User: The target is a YdhG-like domain-containing protein: MGTIDDYLGGLDDHDRAAIERVYAIARELVPEAEQGTSYGMPALIYHGKPLLSVMRTKKHIGVYPFGQDAVTAAAPLLDGFDHDKGTIRFQPNTPLPDDTIAAFVLFRRDQIG

The starting binder is a nanobody: EVQLVESGGGLVQPGGSLRLSCAASGRTFSELVMGWFRQAPGQEREFVALITSTDGKTDYSDSAKGRFTISRDNAKNTVYLQMNSLKPEDTGVYFCAALLLRGRPELYWGQGTQVTVSS

Modelled complex:
Amino acid sequence: MGTIDDYLGGLDDHDRAAIERVYAIARELVPEAEQGTSYGMPALIYHGKPLLSVMRTKKHIGVYPFGQDAVTAAAPLLDGFDHDKGTIRFQPNTPLPDDTIAAFVLFRRDQIG
Amino acid sequence: EVQLVESGGGLVQPGGSLRLSCAASGRTFSELVMGWFRQAPGQEREFVALITSTDGKTDYSDSAKGRFTISRDNAKNTVYLQMNSLKPEDTGVYFCAALLLRGRPELYWGQGTQVTVSS
Repeated sequence: MGTIDDYLGGLDDHDRAAIERVYAIARELVPEAEQGTSYGMPALIYHGKPLLSVMRTKKHIGVYPFGQDAVTAAAPLLDGFDHDKGTIRFQPNTPLPDDTIAAFVLFRRDQIG
Repeated sequence: EVQLVESGGGLVQPGGSLRLSCAASGRTFSELVMGWFRQAPGQEREFVALITSTDGKTDYSDSAKGRFTISRDNAKNTVYLQMNSLKPEDTGVYFCAALLLRGRPELYWGQGTQVTVSS
């Protein structure tokens, strides 16, 4: 029914499992978040602002925690993972650690307030 | 539950130094990832520095690199931020943060300590 659920339904099993895992961790940490759309992407929305989007691209899975500082605050926990100012990247067979996901989700949650 | 109490803020001239301290209680300190964040009036809280729990690995924002040093003393349950070469743009409330990753992850904040860099 939701935007993320619809998006996941269109993915192959390998990508779907990898992306579902990130969203599941985020939803456990921020159960108030709801599915929506931000910047044309399915996303978790918390208090009317984008919390997280996770999308398959041609070469990788991209994680968009929204907000410039969310990636920077998680950076000490991103060792071995490609990232830039607004994006963290991973491959399905090399998933982000739970601790890394928790860090950027919780920071963004509290940034939104 | 983690409780955090910051100290060491104050008024300082540009180019000066301050050392912030944050005492933690309520959980085993060695399990906590510790960090410093700051917030200027009318702005969002921004990352300054972070130090991991087990290997003591550190990272800094671009504005803090080369000027600020985060350290921890597990025997005293305390994290420090040494701030050198302070600039007016460093003015803000500095918050200690503790990230608990064991069990259900949670992020805890102190009440903040004011740092003012002005002539």

Where do they meet?

Expert: On a mostly helical face of the target. The binder's CDR3 loop lies against target L29 and the stretch from D99 to R109, while CDR2 meets the target loop carrying P76 and D79. Framework residues cover target T72, A73, F107 and D110. Numbering is sequential along each chain, not an antibody scheme. All structures and binding outcomes here are computed, not measured.

User: What's the binding verdict on the first trial, binder mutations T54S and E106G?

Expert: Unfavorable: much weaker predicted binding. Binder T54 in CDR2 has no steady target contact, but E106 in CDR3 forms a salt bridge with target R109, which glycine cannot make. That loss is the likelier cause, though the variant has no reliable pose to confirm it.

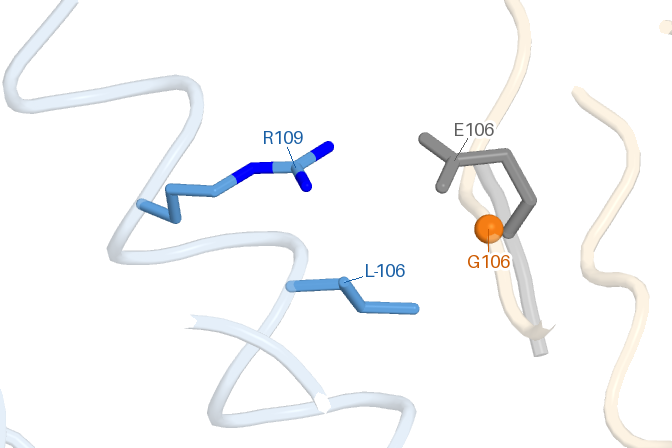
E106G near target L106 and R109, with the old side chain gray, the new one orange and target residues blue. Throughout, dashed lines are the polar contacts of just the one model drawn; the discussion ignores those that don't recur across predictions.

User: Is the binder worse after L99A and E106R?

Expert: Yes, it is predicted to bind far worse, with no convincing placement. Alanine shortens the CDR3 side chain resting on target A103, and arginine brings a like charge toward target R109. Either could hurt.

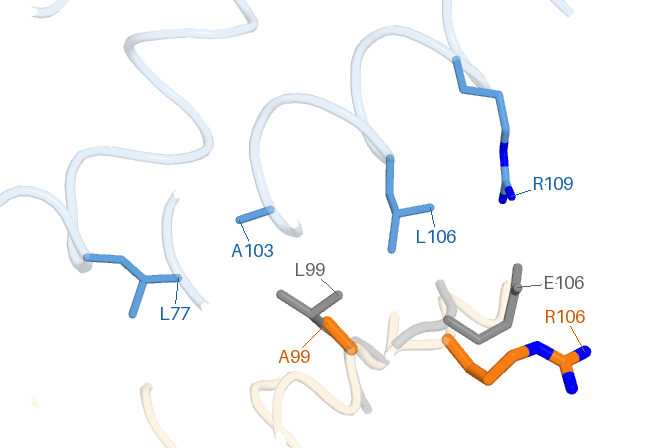
E106R and L99A laid onto the earlier pose, near target L77, A103, L106 and R109.

User: If we swap in P105V, does the binder hold on differently?

Expert: Yes, it loses much of its predicted hold. This CDR3 proline nestles against target L29 and A102, whereas the valine variant cannot be placed confidently. Valine's branching near the backbone may suit this loop poorly.

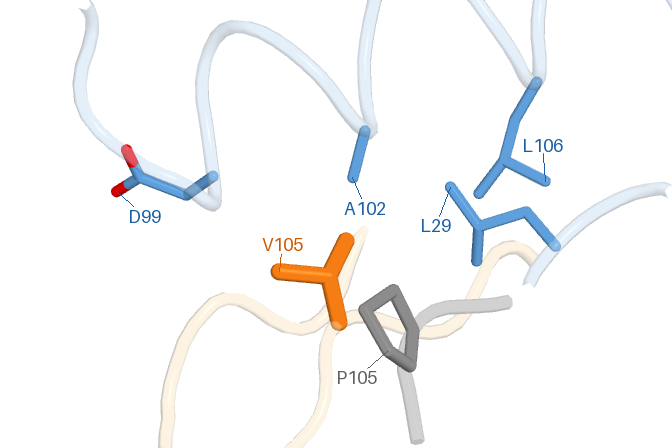
P105V near target L29, D99, A102 and L106.

User: Do L99E and P105F give better affinity?

Expert: No, far poorer predicted affinity, and an uncertain pose. Glutamate puts charge at the nonpolar contact with target A103, and phenylalanine may crowd target L29 and A102. Their effects cannot be separated.

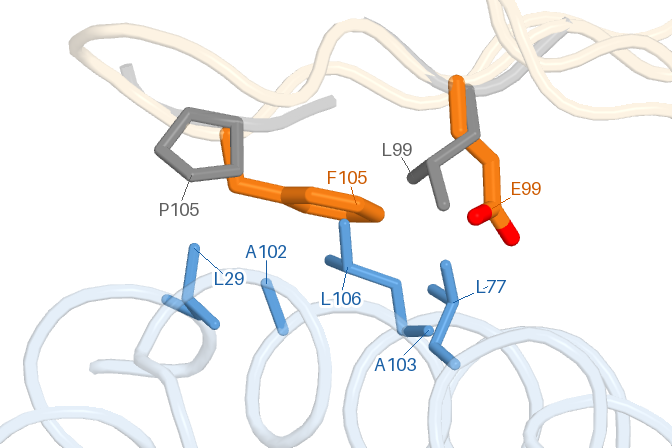
P105F and L99E laid onto the earlier pose, near target L29, A102 and A103.

User: What's the verdict on L107F?

Expert: Unfavorable: much weaker modelled binding. Binder L107 in CDR3 sits against target L106 and F107. Phenylalanine is also hydrophobic, yet no dependable pose emerges, suggesting that size and shape matter here.

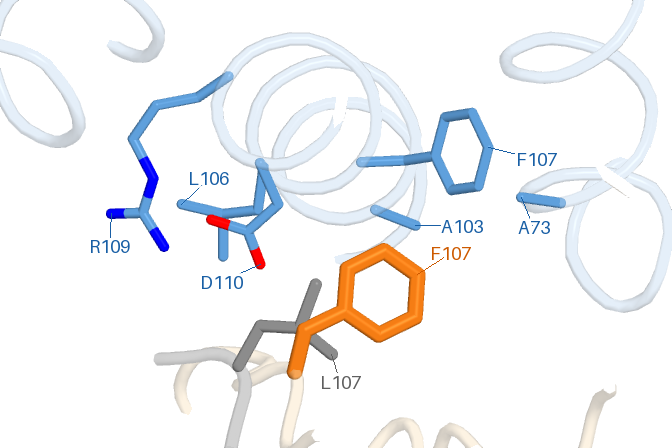
L107F near target L106, F107 and D110.

User: Is binding worse with R104N and E106I?

Expert: Yes, far worse in the prediction. Binder R104 in CDR3 hydrogen-bonds to the backbone of target E28. Asparagine may fall short of it, and isoleucine cannot form the bridge to target R109, but the new contacts are unresolved.

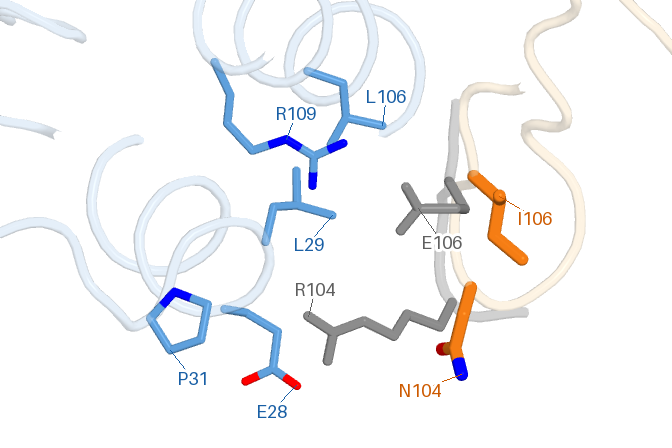
E106I and R104N near target E28, L29 and R109.

User: Do L50F and L99T change the binder's hold?

Expert: Yes, its expected hold drops sharply, with no clear pose. Binder L50 in CDR2 touches target P76, and binder L99 touches target A103. A bulky ring or a small polar side chain could spoil either fit. The starting design remains the best so far.

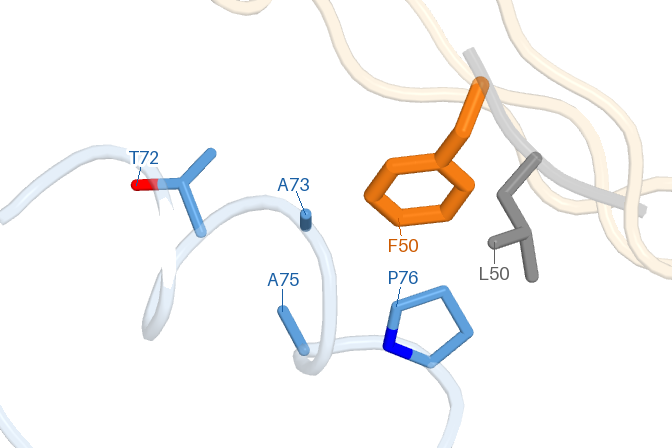
L50F near target T72, A73, A75 and P76.

User: Does D59N improve affinity?

Expert: Yes, predicted affinity is far better. This CDR2 position still rests on target P76, and now hydrogen-bonds to the backbone of target T72. Asparagine's amide can donate a hydrogen bond where aspartate cannot, which plausibly explains the gain. Elsewhere, binder D62 gains a salt bridge with target K85, while binder K57 loses its bond to the target's P76 backbone. D59N is carried forward.

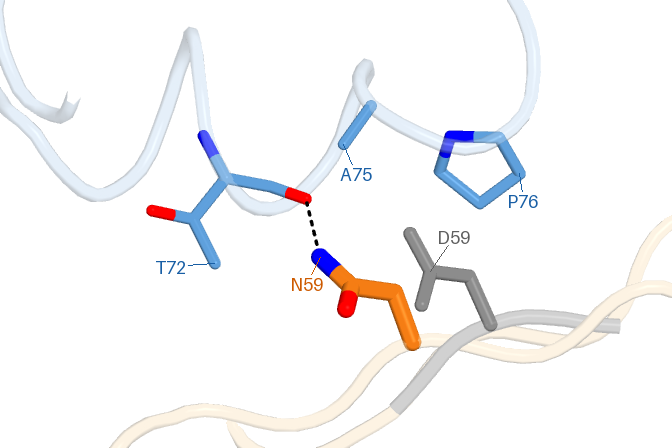
D59N near target T72, A75 and P76.

User: What's the verdict on adding V33Y and P105R?

Expert: Favorable: stronger predicted binding. In CDR1, tyrosine reaches target L77, where valine has no steady contact. Arginine gives up proline's contact with target L29, keeps A102 and forms a salt bridge with D99. Binder L50 also loses a contact with target F107. Either mutation could supply the gain, and both are kept.

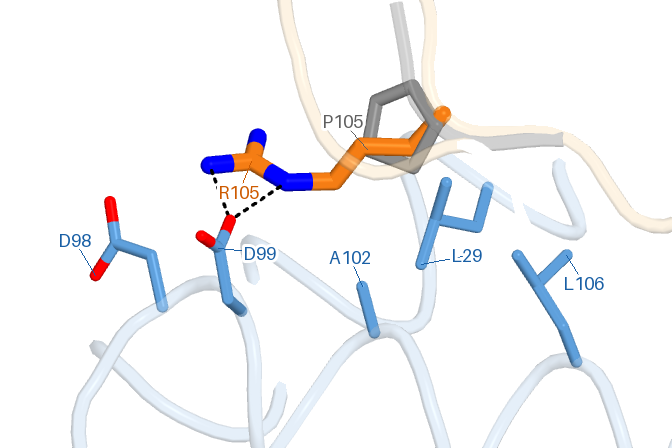
P105R near target L29, D99 and A102.

User: Is E106D worse than the best design so far?

Expert: No, it is expected to bind about the same. Aspartate keeps the bridge to target R109, so charge seems to matter more than length. A bridge between binder E44 and target K49 disappears. The design retains E106.

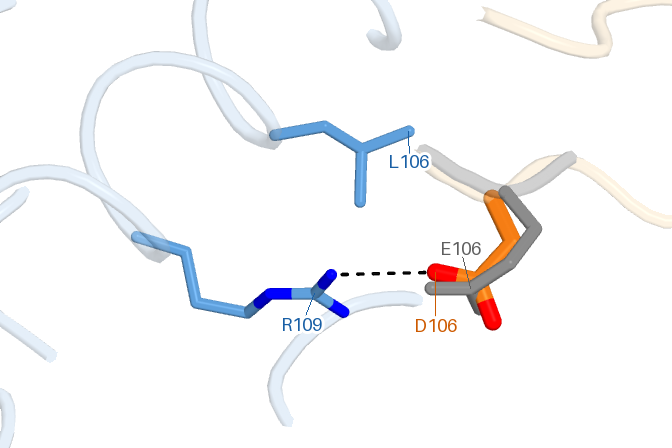
E106D near target L106 and R109.

User: With N59T and R105S swapped in, does it hold differently?

Expert: Yes, its modelled hold is far weaker. Threonine still touches target P76 but loses the backbone bond to T72. Serine loses the bridge to target D99 and only grazes L29, A102 and L106. Both losses may contribute.

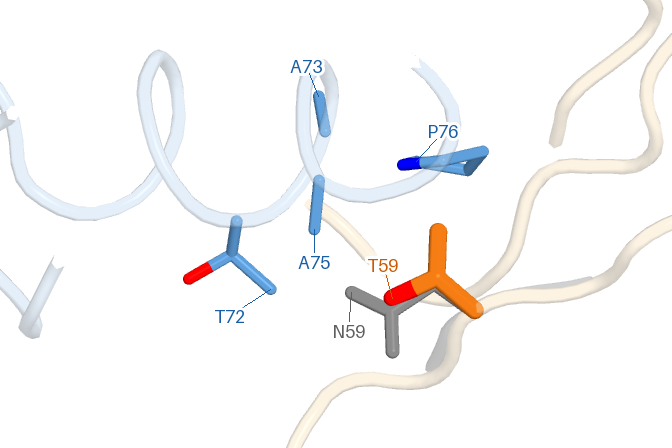
N59T near target T72, A73, A75 and P76.

User: Do R105K and L107D raise affinity?

Expert: No, computed affinity is far poorer, with no trustworthy pose. Lysine keeps a positive charge for target D99, so suspicion falls on aspartate, which replaces a leucine lying against the target's hydrophobic L106 and F107 and acidic D110.

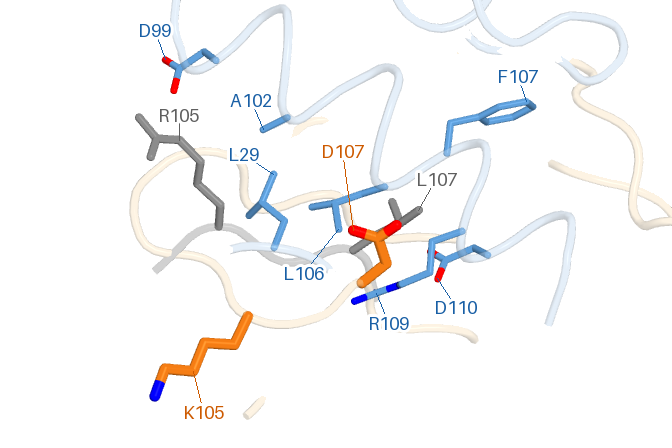
L107D and R105K near target D99, L106, F107 and D110.

User: And the verdict on E106W?

Expert: Unfavorable: weaker predicted binding. Tryptophan lies against target R109, but that packing apparently cannot replace glutamate's salt bridge.

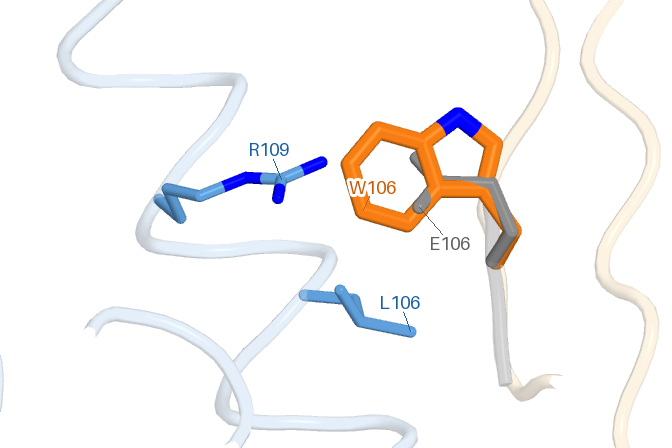
E106W near target L106 and R109.

User: Is the binder worse after T58W and N59Y?

Expert: Yes, it is predicted to bind worse. In CDR2, T58 just brushes target P76, and tryptophan finds no steady contact. Tyrosine rests on target A75 and P76 but lacks the T72 hydrogen bond, a loss that may outweigh binder L101's new contact with target L77.

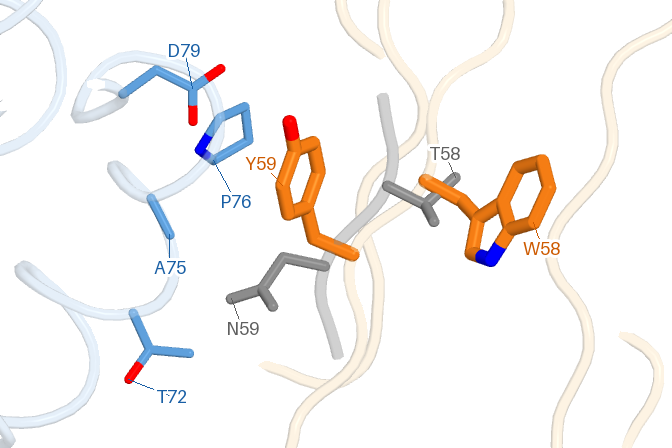
N59Y and T58W near target T72, A75, P76 and D79.

User: Does swapping in L50I and T54G alter its hold?

Expert: Yes, it is expected to hold on better. Where leucine touches only target P76, isoleucine also reaches A73 and F107. Binder position 54 has no steady contact before or after, so fuller nonpolar packing is the likelier explanation, although glycine could affect the loop. Both mutations are carried forward.

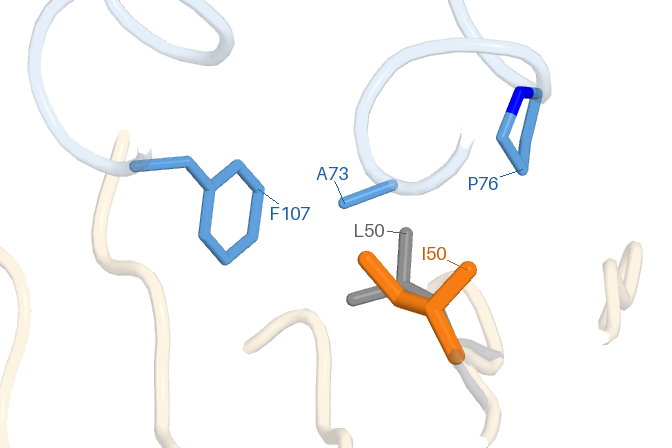
L50I near target A73, P76 and F107.

User: Does R105S alone give better affinity than the best design so far?

Expert: No, poorer predicted affinity. Arginine's bridge to target D99 and packing against A102 give way to glancing contacts with target L29, A102 and L106. This isolates position 105 and suggests that arginine's reach and charge contribute.

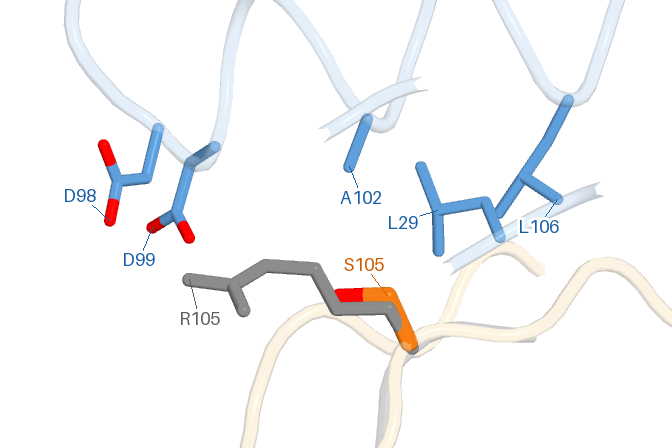
R105S near target L29, D99, A102 and L106.

User: What's the verdict on N59F with L101I?

Expert: Unfavorable: much weaker computed binding. Phenylalanine touches target A75 and P76 but cannot bond to T72. In CDR3, isoleucine keeps leucine's contact with target D99 and adds L77. New contacts appear elsewhere with target P76, R108 and Q111, but binder F47 loses its backbone hydrogen bond to target D69, and binder I50 leaves target A73 and F107. A disturbed fit around CDR2 may be responsible, though neither mutation is tested alone.

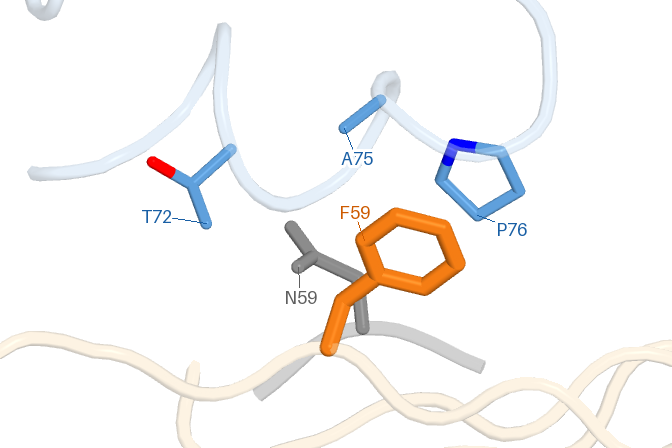
N59F near target T72, A75 and P76.

User: Is it a worse binder with R105P and E106Y?

Expert: Yes, modelled binding is worse. Proline rests on target L29 and A102 again, while tyrosine merely skims target L106. The bridges to target D99 and R109 both vanish, probably explaining the decline.

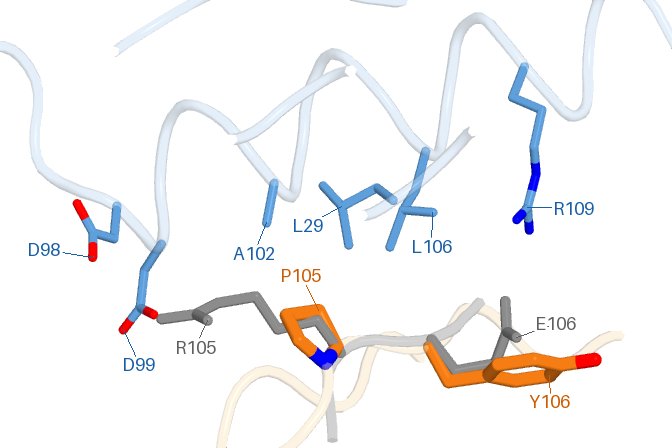
R105P and E106Y near target L29, D99, A102, L106 and R109.

User: Which design is best overall?

Expert: The one carrying V33Y, L50I, T54G, D59N and P105R, predicted to bind far better than the start, with a confidently modelled interface: EVQLVESGGGLVQPGGSLRLSCAASGRTFSELYMGWFRQAPGQEREFVAIITSGDGKTNYSDSAKGRFTISRDNAKNTVYLQMNSLKPEDTGVYFCAALLLRGRRELYWGQGTQVTVSS

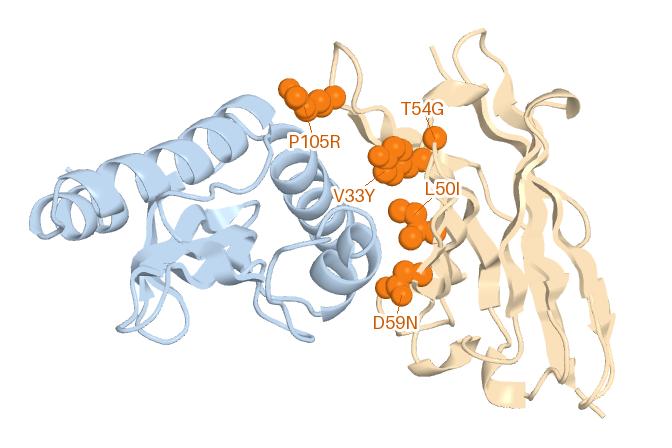
The whole final complex, with the target pale blue, the binder pale orange and side chains that differ from the start as orange spheres.

User: What does this target want from a binder?

Expert: The predictions favor a closely fitted hydrophobic center with matched polar contacts around it. Binder I50, L99 and L107, with framework F37 and F47, cover target A73, P76, A103, L106 and F107. Binder Y33 adds packing against target L77, though its own contribution is not isolated.

Around that center, they favor asparagine at binder 59 to bond with the target's T72 backbone, arginine at binder 105 for target D99, and glutamate or aspartate at binder 106 for target R109. Binder K57, D62 and W109 also make polar contacts, with target D79, K85 and D110 respectively, but no trial varies them.

Single mutations argue against valine or serine at binder 105, tryptophan at 106 and phenylalanine at 107. Paired mutations suggest, less firmly, avoiding threonine or aromatic rings at 59, small or polar residues at 99, other nonacidic residues at 106 and negative charge at 107.